The target is a protein tyrosine/serine phosphatase from Paenibacillus.

Target sequence: MTHYAIDPVSRIIPYQGANNFRDMGGYETEDGRRVKYGLFFRSAELHGLTENDLLHLHTLGIRTVLDYRHEQEAALKPDPAIAGAVYECIPAFAADLPIAAAQSHTMEELLGGAQTGGFGPEMLAGFYAKLPFGNASYRRLMDLIQEPERLGLLHHCAAGKDRTGVGSALILLALGVPEETVMLDYLLTNEGLASFKAEILARIAPALDERALQGFQAIMAAKPEYLNAALDAIKERYGSYEAYFEQEYGLTAGRLDALRSYCLETI

Starting nanobody, numbered sequentially: QVQLVESGGGLVRTGGSLRLSCAASGSSSNMDLIKWYRQAPGLQREWIATIIGWWAVLYASSVEGRFTGSRENEETVYLYLNNLEPEDTAVYYCEVGSLKDPEDYWGQGTQVTVSS

The predicted pose of the binder on its target:
Amino acid sequence: MTHYAIDPVSRIIPYQGANNFRDMGGYETEDGRRVKYGLFFRSAELHGLTENDLLHLHTLGIRTVLDYRHEQEAALKPDPAIAGAVYECIPAFAADLPIAAAQSHTMEELLGGAQTGGFGPEMLAGFYAKLPFGNASYRRLMDLIQEPERLGLLHHCAAGKDRTGVGSALILLALGVPEETVMLDYLLTNEGLASFKAEILARIAPALDERALQGFQAIMAAKPEYLNAALDAIKERYGSYEAYFEQEYGLTAGRLDALRSYCLETI
Amino acid sequence: QVQLVESGGGLVRTGGSLRLSCAASGSSSNMDLIKWYRQAPGLQREWIATIIGWWAVLYASSVEGRFTGSRENEETVYLYLNNLEPEDTAVYYCEVGSLKDPEDYWGQGTQVTVSS
């Protein structure tokens, strides 16, 4: 059995075949409790998991895999079978994008392209701002977290940054984790993707001018302005996270309390 | 074995538009990175755009705002050329590669000619 050294600061499990993989437990909540380990995991895509990786992943008790990827992404790089887990693939796209348009192949096309001639931080922030609303993936996520028999829940997209980053933030906010801590978990993605970004950069950097290099760094980074675009949009539309959870997902105060009683432990 | 075919070039007037395509046959996993280049007679090859997987496109400053790269599916990408000028006249090439495999593949190119 391969030993996996976990960086105690970053919490990242260094699988050979998956980036950005971590347990979302251990964060303190506003009411002084702590998220239990072993309930929620996040990751980049899983296609490359080795046999040794899968042996270790089996010890984590994964019962559900929720895949946010576009159907064509998932078809090109299918997840391996994970024993004991139910797999669900529900693409996390903004509610106003039809399924056929969601099969288009760049973020620029998905967002309509008409406003810009290129993809950049403002376009990505705009994508984040739309994700929390009318989203079938996050509706399913909120249902799953209320079902104890479905936890160890592993949710992922391609890089585990954007679609998974918003989904992870929603889980932690529902559990009462402070925004500052939610942002810190989001930003751990920069460490979790460092090797992946370096590999891509090595293949493309010789051609890039300075502006294109800066664009690459900005698009591939987890930045506070990206997640804040989603969080600010929630607060603007609903006024509070509590109202958002209730109105978007039916997560009333009572259901949030039940969720927290199950998922949180006394320190 | 991957074979690449660029197409969609042609003659167009200044201000016109074209859609170039780059189609691969073979393993679809070889299209992680798709780069567009162009080469005018007597000049060095110029990088135009890079499509990264399904989620990012980077552009050279010389074409940003006028050119748009997109991926149709696992085997085909497009480069939309808008507001074309005579200095855009060149042979346009695509290069494709996979993050898993260091080998890159090139097509034979497609000619774009922009008249005054």
């Amino acid at each position: 059995m391969t030993h996996y050294a976990i960086d105690p600061v970053s919490r990242i499990i260094p699988y050979q075949g998956a980036n950005n993989f971590r347990d979302m437990g251990g964060y303190e909540t506003e009411d002084g409790r702590r998220v239990k380990y072993g309930l929620f995991f996040r990751s980049a895509e899983l296609h490359g998991l080795t046999e040794n990786d899968l042996l270790h992943l089996h010890t984590l008790g994964i019962r559900t895999v929720l895949d946010y990827r576009h159907e064509q992404e998932a078809a090109l790089k299918p997840d391996p079978a994970i024993a004991g887990a139910v797999y669900e693939c529900i693409p996390a796209f903004a509610a106003d994008l039809p399924i056929a348009a969601a099969q288009s192949h760049t973020m620029e096309e998905l967002l309509g392209g008409a406003q810009t001639g290129g993809f950049g931080p403002e376009m990505l922030a705009g994508f984040y701002a739309k994700l929390p609303f009318g989203n079938a993936s996050y509706r399913r996520l909120m249902d799953l977290i209320q079902e104890p028999e479905r936890l160890g829940l592993l949710h992922h997209c391609a890089a585990g940054k954007d679609r998974t980053g918003v989904g992870s933030a929603l889980i932690l906010l529902a559990l009462g984790v402070p925004e500052e801590t939610v942002m810190l978990d989001y930003l751990l993605t920069n460490e979790g993707l460092a090797s992946f970004k370096a590999e891509i950069l090595a293949r493309i950097a010789p051609a890039l001018d300075e502006r294109a290099l800066q664009g690459f760094q900005a698009i591939m980074a987890a930045k506070p302005e990206y997640l804040n675009a989603a969080l600010d949009a929630i607060k603007e539309r609903y006024g509070s996270y509590e109202a958002y959870f209730e109105q978007e997902y039916g997560l009333t105060a009572g259901r949030l309390d039940a969720l927290r009683s199950y998922c949180l432990e006394t320190i | 074995q991957v074979q690449l075919v660029e197409s969609g070039g042609g003659l167009v007037r200044t201000g016109g538009s074209l859609r170039l395509s780059c189609a691969a046959s073979g393993s679809s996993s070889n299209m992680d990175l798709i780069k567009w280049y162009r080469q005018a007679p007597g000049l060095q090859r110029e990088w135009i755009a890079t499509i990264i997987g399904w989620w990012a496109v980077l552009y050279a400053s010389s074409v940003e705002g006028r050119f748009t790269g997109s991926r149709e599916n696992e085997e085909t990408v497009y480069l939309y050329l808008n507001n074309l000028e005579p200095e855009d006249t060149a042979v346009y090439y695509c290069e494709v590669g996979s993050l898993k495999d260091p080998e890159d593949y090139w097509g034979q190119g497609t000619q774009v000619t922009v008249s005054s």

All structures and binding outcomes here are computed predictions, and none has been measured.

Is the L33R, Y59S, P102D mutant predicted to bind better than the starting nanobody?

Result: No, it is predicted to be far worse. Binder L33, in CDR1, lies against target R203 and I204, while binder Y59 and P102 only graze the target. Arginine beside R203 could be repelled, but the mutant cannot be placed reliably, and no single substitution can be blamed.

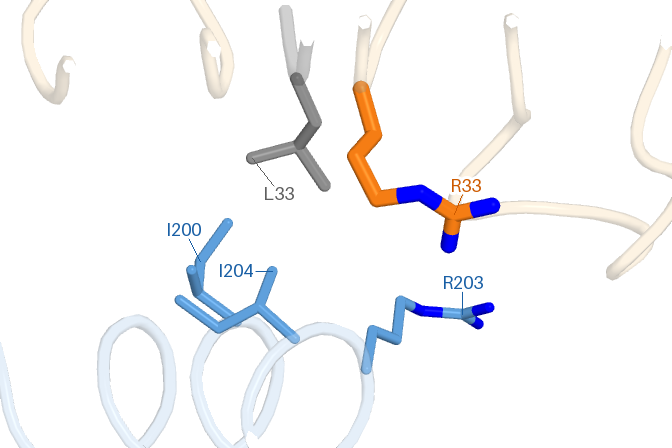
L33R near target I200, R203 and I204, with the old side chain gray, the new one orange and target residues blue. Each close-up shows one of several predicted models, with close polar atoms joined by dashes; some don't hold up in repeat predictions, and the text doesn't count them.

How does the S98Q, D101L, P102W mutant fare against the current lead, still the starting design?

Result: It fares far worse in the prediction. All three CDR3 positions sit near target R203, to which binder S98 makes a backbone hydrogen bond. Larger side chains and a lost proline might reshape the loop, though the mutant's pose is too uncertain to tell.

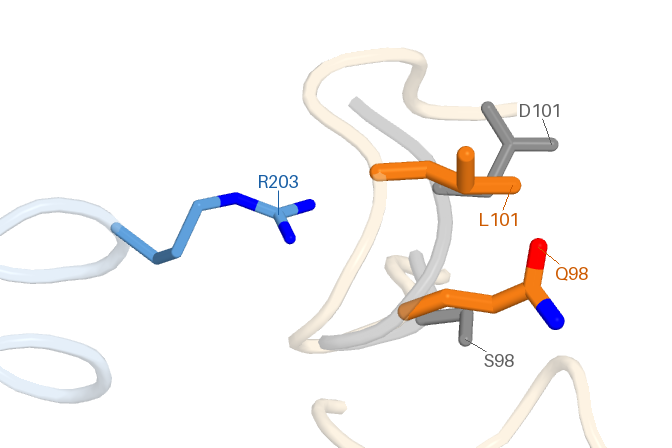
S98Q and D101L beside target R203.

Suppose someone swaps in S28H, G97F and D101N. Is that an upgrade for binding?

Result: No, it is a large predicted downgrade. Binder S28 has no lasting target contact, and G97 and D101 only brush target R203. No dependable pose emerges, and these light contacts do not explain the loss.

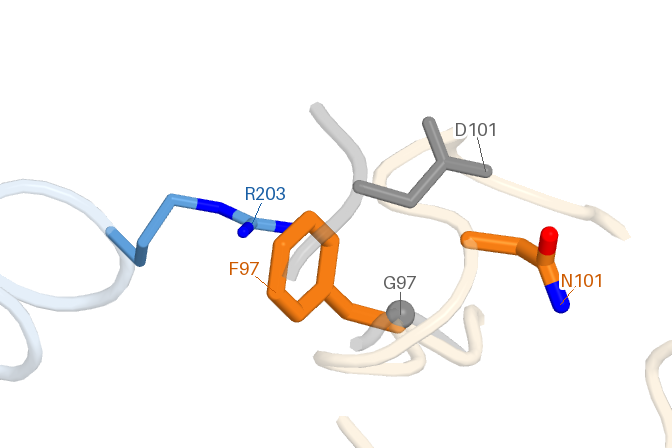
G97F and D101N near target R203, overlaid on the lead's pose.

What happens to binding with L33V, W54Y and D104N?

Result: It is predicted to go down. In the lead, binder W54 in CDR2 rests on target Q72, E73, L76 and H105, and binder D104 forms a salt bridge with target R203. The substitutions shrink side chains at 33 and 54 and remove that negative charge. Any of these could matter, as the mutant's placement is unresolved.

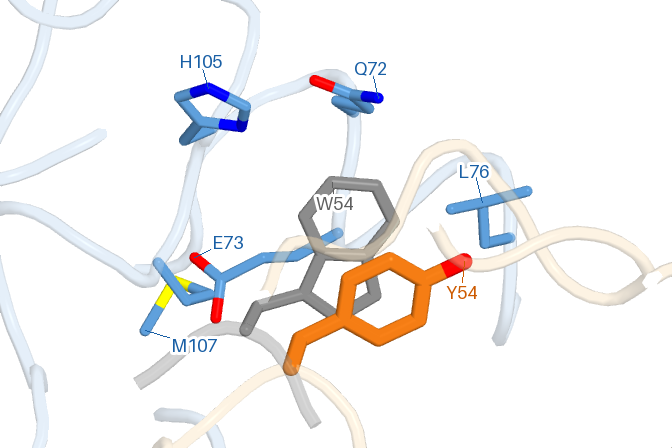
W54Y among target Q72, E73, L76, H105 and M107.

Do D32E, L58T and S98K tend to improve or spoil binding?

Result: They are predicted to spoil it. Binder E32 keeps the salt bridge to target K77 but approaches the like-charged E45, and binder K98 keeps the backbone bond to target R203. Binder L58 touches target L208 and F216, whereas the smaller, more polar threonine reaches only F216. Reduced hydrophobic contact is a plausible cause, though it is not isolated.

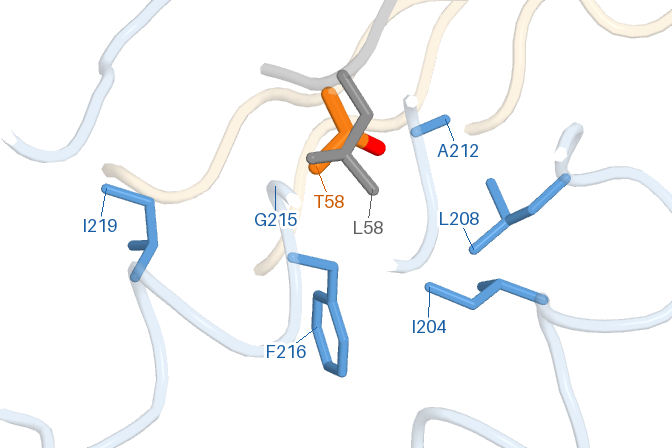
L58T near target I204, L208, A212 and F216.

Is the nanobody a worse binder after K35W?

Result: No, it is predicted to bind better, and this mutant becomes the current lead. Binder K35, in CDR1, hydrogen-bonds to the backbone of target R203. Tryptophan gives up that bond and lies against R203 and I204. The gain belongs to this substitution alone, probably because a broad ring covers the helix's nonpolar surface and removes a positive charge near the arginine.

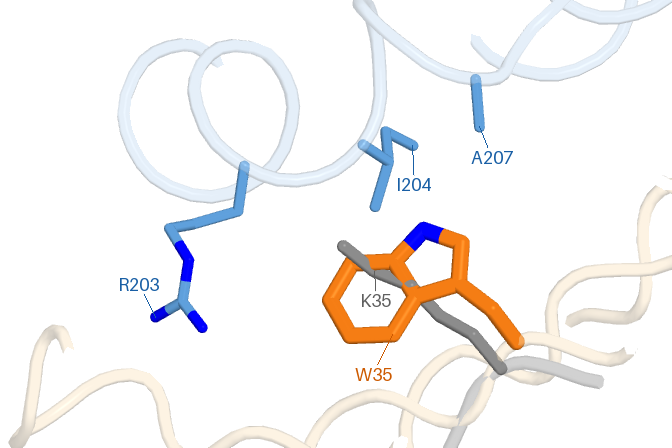
K35W beside target R203, I204 and A207.

Is the Y59H, G97F, D104A mutant predicted to be the better binder?

Result: No, it is predicted to be far worse. Binder Y59 and G97 contact the target only lightly, but alanine at 104 cannot keep the salt bridge to target R203. Losing that bridge, or crowding CDR3 with phenylalanine, may contribute, although there is no trustworthy pose to check.

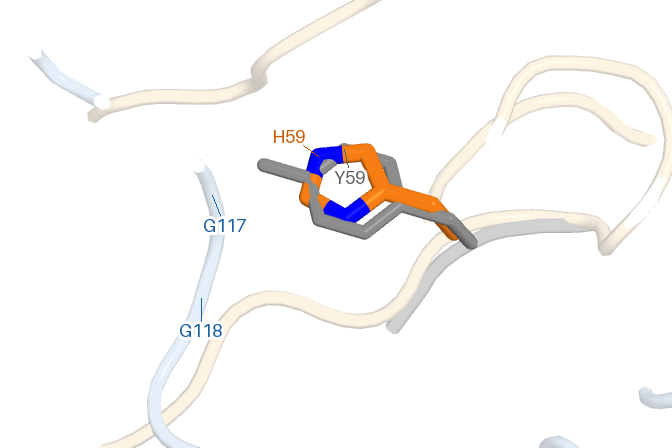
Y59H near target G117 and G118, overlaid on the lead's pose.

How does S28A fare compared with the current lead?

Result: It is predicted to fare about equally, so the lead stays. Neither serine nor alanine at this CDR1 position touches the target consistently. The pose moves and binder D101 loses a backbone bond to target R203, with no evident cost.

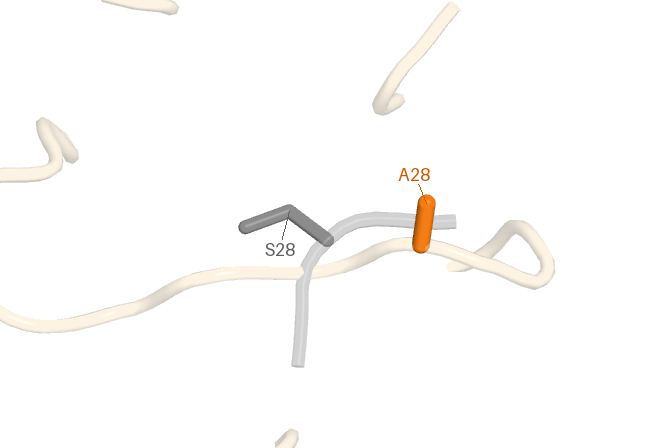
S28A, with no target residue close enough to be drawn.

Would swapping in L58S, Y59A and L99N be an upgrade?

Result: No, the prediction is a large downgrade. Binder L58 sits on target L208 and F216, and binder L99 on target F196 and I200, while binder Y59 is peripheral. Small polar replacements for both leucines probably suit these greasy patches poorly, but the mutant's binding position is uncertain.

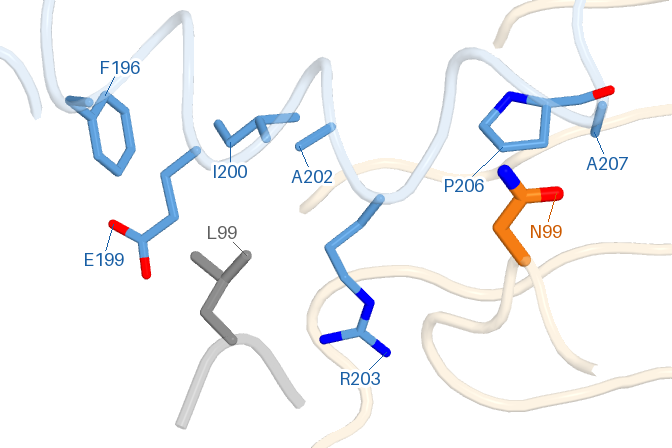
L99N near target F196, E199, I200 and R203, overlaid on the lead's pose.

What happens to binding in the L33A, S98T, L99V mutant?

Result: It is expected to fall sharply. The lead's L33, S98 and L99 all meet the target helix that carries F196, I200, R203 and I204. Shortening both leucines may leave gaps along it, though the model offers no firm pose to confirm this.

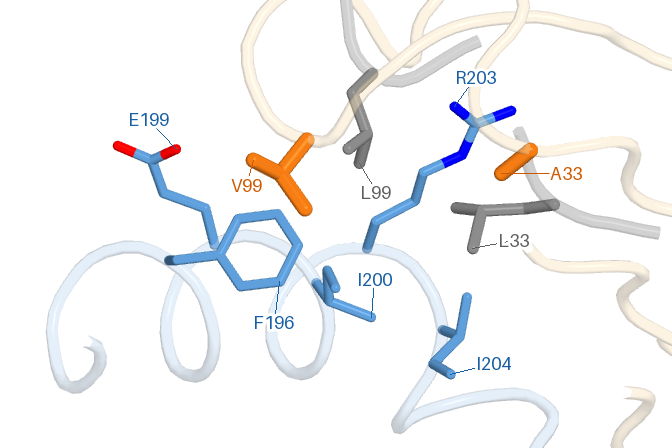
L99V and L33A along target F196, I200, R203 and I204.

Do L33Y, S98E and P102E improve or spoil binding?

Result: They are predicted to spoil it badly. Glutamates near target R203 look complementary, yet the mutant finds no convincing placement. Tyrosine may be too bulky for binder L33's spot against target R203 and I204, or CDR3 may need its proline.

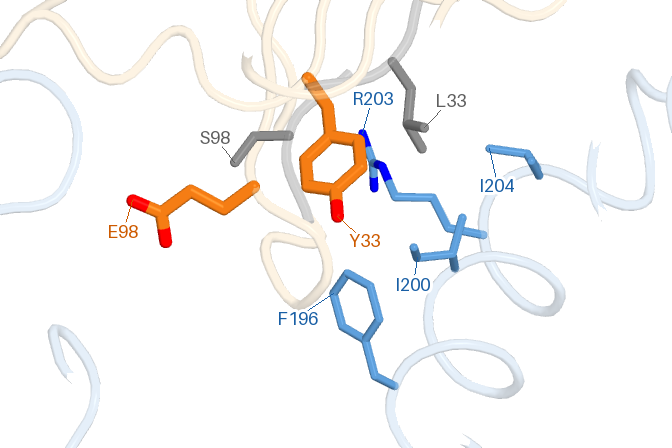
L33Y and S98E near target I200, R203 and I204.

Is binding worse after D32E, G53D and L99I?

Result: No, it is predicted to be better, and all three are carried forward. In the lead, binder D32 only skims target K77 and G53 has no steady contact. E32 and D53 both form salt bridges with K77, although D53 also nears the like-charged target E45. Binder I99 keeps target F196 and I200 and adds E199, which gains a salt bridge with binder K100. Better charge pairing and fit may both help, but their shares are unknown.

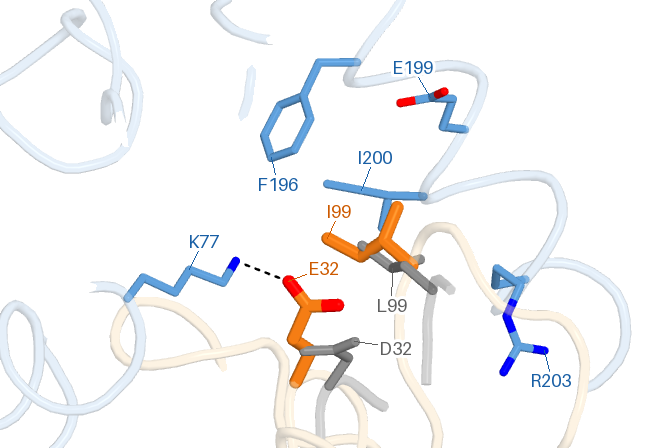
L99I and D32E with target K77, F196, E199, I200 and R203.

Is the W35K, D53G, S98E mutant predicted to be the better binder?

Result: No, it is predicted to be worse. Binder K35 trades the ring's contacts for its earlier backbone bond, and binder L33 loses target I204. Glycine at 53 gives up the bridge to target K77, while binder E98 retains the backbone bond to target R203. The decline fits tryptophan's earlier benefit, although the other substitutions may contribute.

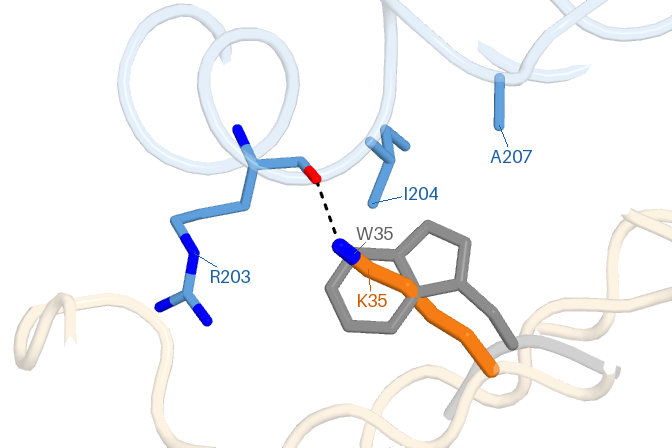
W35K beside target R203, I204 and A207.

How does the W55F, V57I, G97P mutant fare against the current lead?

Result: It fares far worse in the model. Binder W55, in CDR2, nestles against target F196, I200 and M220, while binder V57 and G97 make only glancing contact. A smaller ring might underfill that patch, or proline might distort CDR3. Without a reliable pose, both remain guesses.

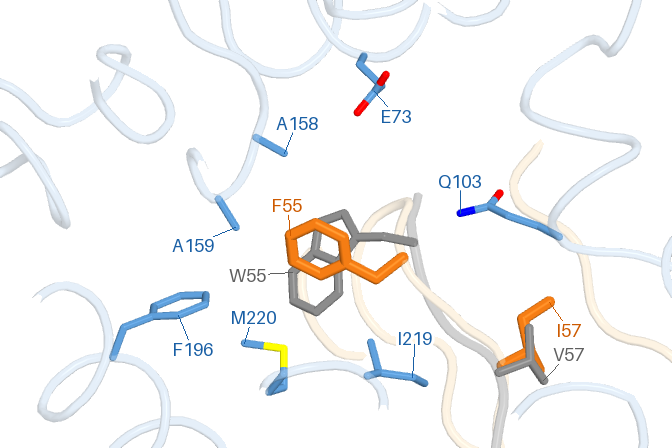
W55F and V57I near target E73, Q103, F196, I219 and M220.

Suppose N30L, Y59L and S98E go in together. Is that an upgrade?

Result: Yes, it is a predicted upgrade, and this mutant becomes the current lead. Binder L30 reaches target L76, where asparagine had no stable contact. Binder L59 stays as peripheral as tyrosine, and E98 keeps the backbone bond to target R203. The pose shifts, bringing binder E74 onto target A75 and restoring binder D101's backbone bond to R203. S98E also appears in poorer mutants, so it cannot simply be credited.

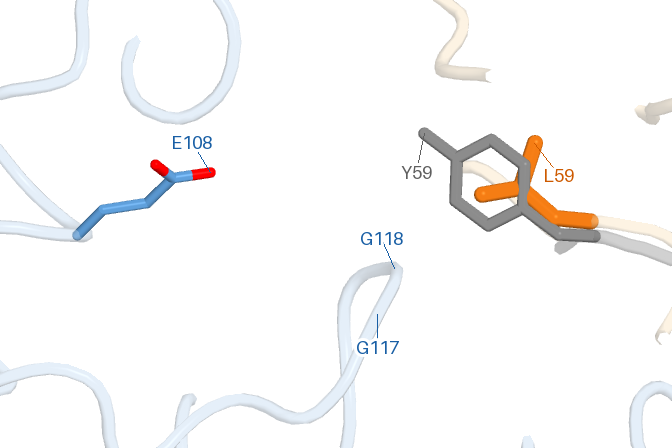
Y59L near target E108, G117 and G118.

What happens to binding with L33V, D53W and L59M?

Result: It is predicted to drop sharply. Binder V33 hardly reaches target I204, and W53 replaces a salt bridge with contacts to target L76 and K77. Binder M59 meets target G117, but binder L30, E32 and W35 lose their close contact with target L76, K77 and I204, respectively. A shorter residue at 33 and a bulky one at 53 may together unseat CDR1.

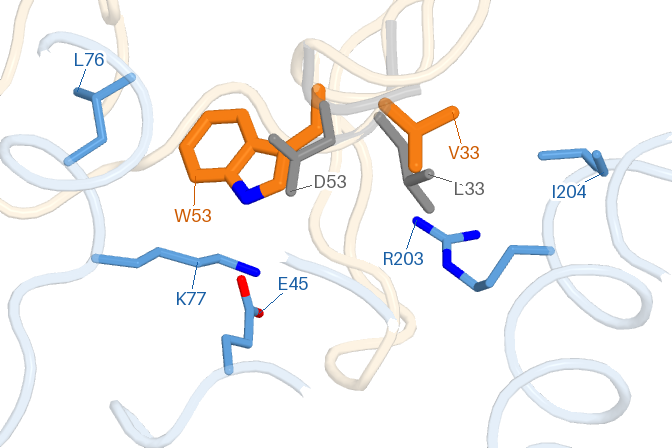
D53W and L33V with target E45, L76, K77, R203 and I204.

Does L30Q tend to improve or spoil binding?

Result: It seems to do neither in the prediction, and the lead keeps L30. Glutamine loses the contact with target L76 at no clear cost. This suggests that the leucine's contact is not the main source of the gain when N30L, Y59L and S98E enter together.

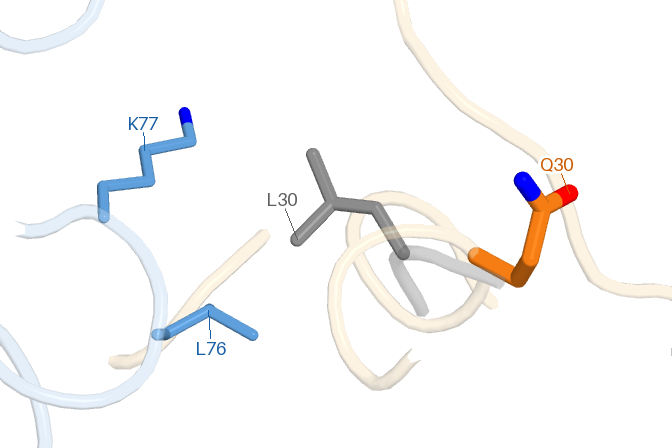
L30Q beside target L76 and K77.

The best design overall carries N30L, D32E, K35W, G53D, Y59L, S98E and L99I. It is predicted to bind far better than the start, with a confidently modelled interface.

Final sequence: QVQLVESGGGLVRTGGSLRLSCAASGSSSLMELIWWYRQAPGLQREWIATIIDWWAVLLASSVEGRFTGSRENEETVYLYLNNLEPEDTAVYYCEVGEIKDPEDYWGQGTQVTVSS

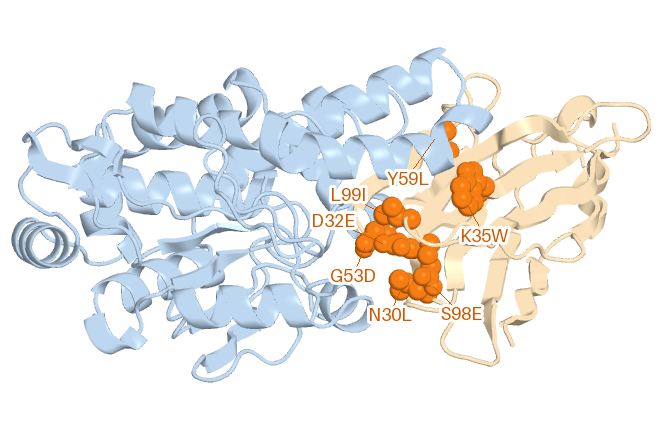
The final complex, with the target pale blue, the binder pale orange and side chains that differ from the start shown as orange spheres.

The predictions favor a binder that covers the target's hydrophobic helical surface. Tryptophan at binder 35, against target R203 and I204, has the clearest individual support. Around it, the favored designs keep L33 on the same residues, leucine or isoleucine at 99 on target F196 and I200, W55 on target F196, I200 and M220, and L58 on target L208 and F216. Binder W47 covers target A207, L208 and A212, and W54 covers target Q72, E73 and L76.

Complementary charges border these contacts: acidic binder residues at 32 and 53 for target K77, D104 for target R203, E64 for target R211, and K100 for target E199. Binder 98 bonds through its backbone and can do so with several side chains, while 28 and 30 tolerate the single substitutions tried.

The predictions disfavor mutants that replace L33, shrink the main hydrophobic side chains, neutralize D104, or replace G97 or P102. These warnings come from combined substitutions, so each is tentative on its own.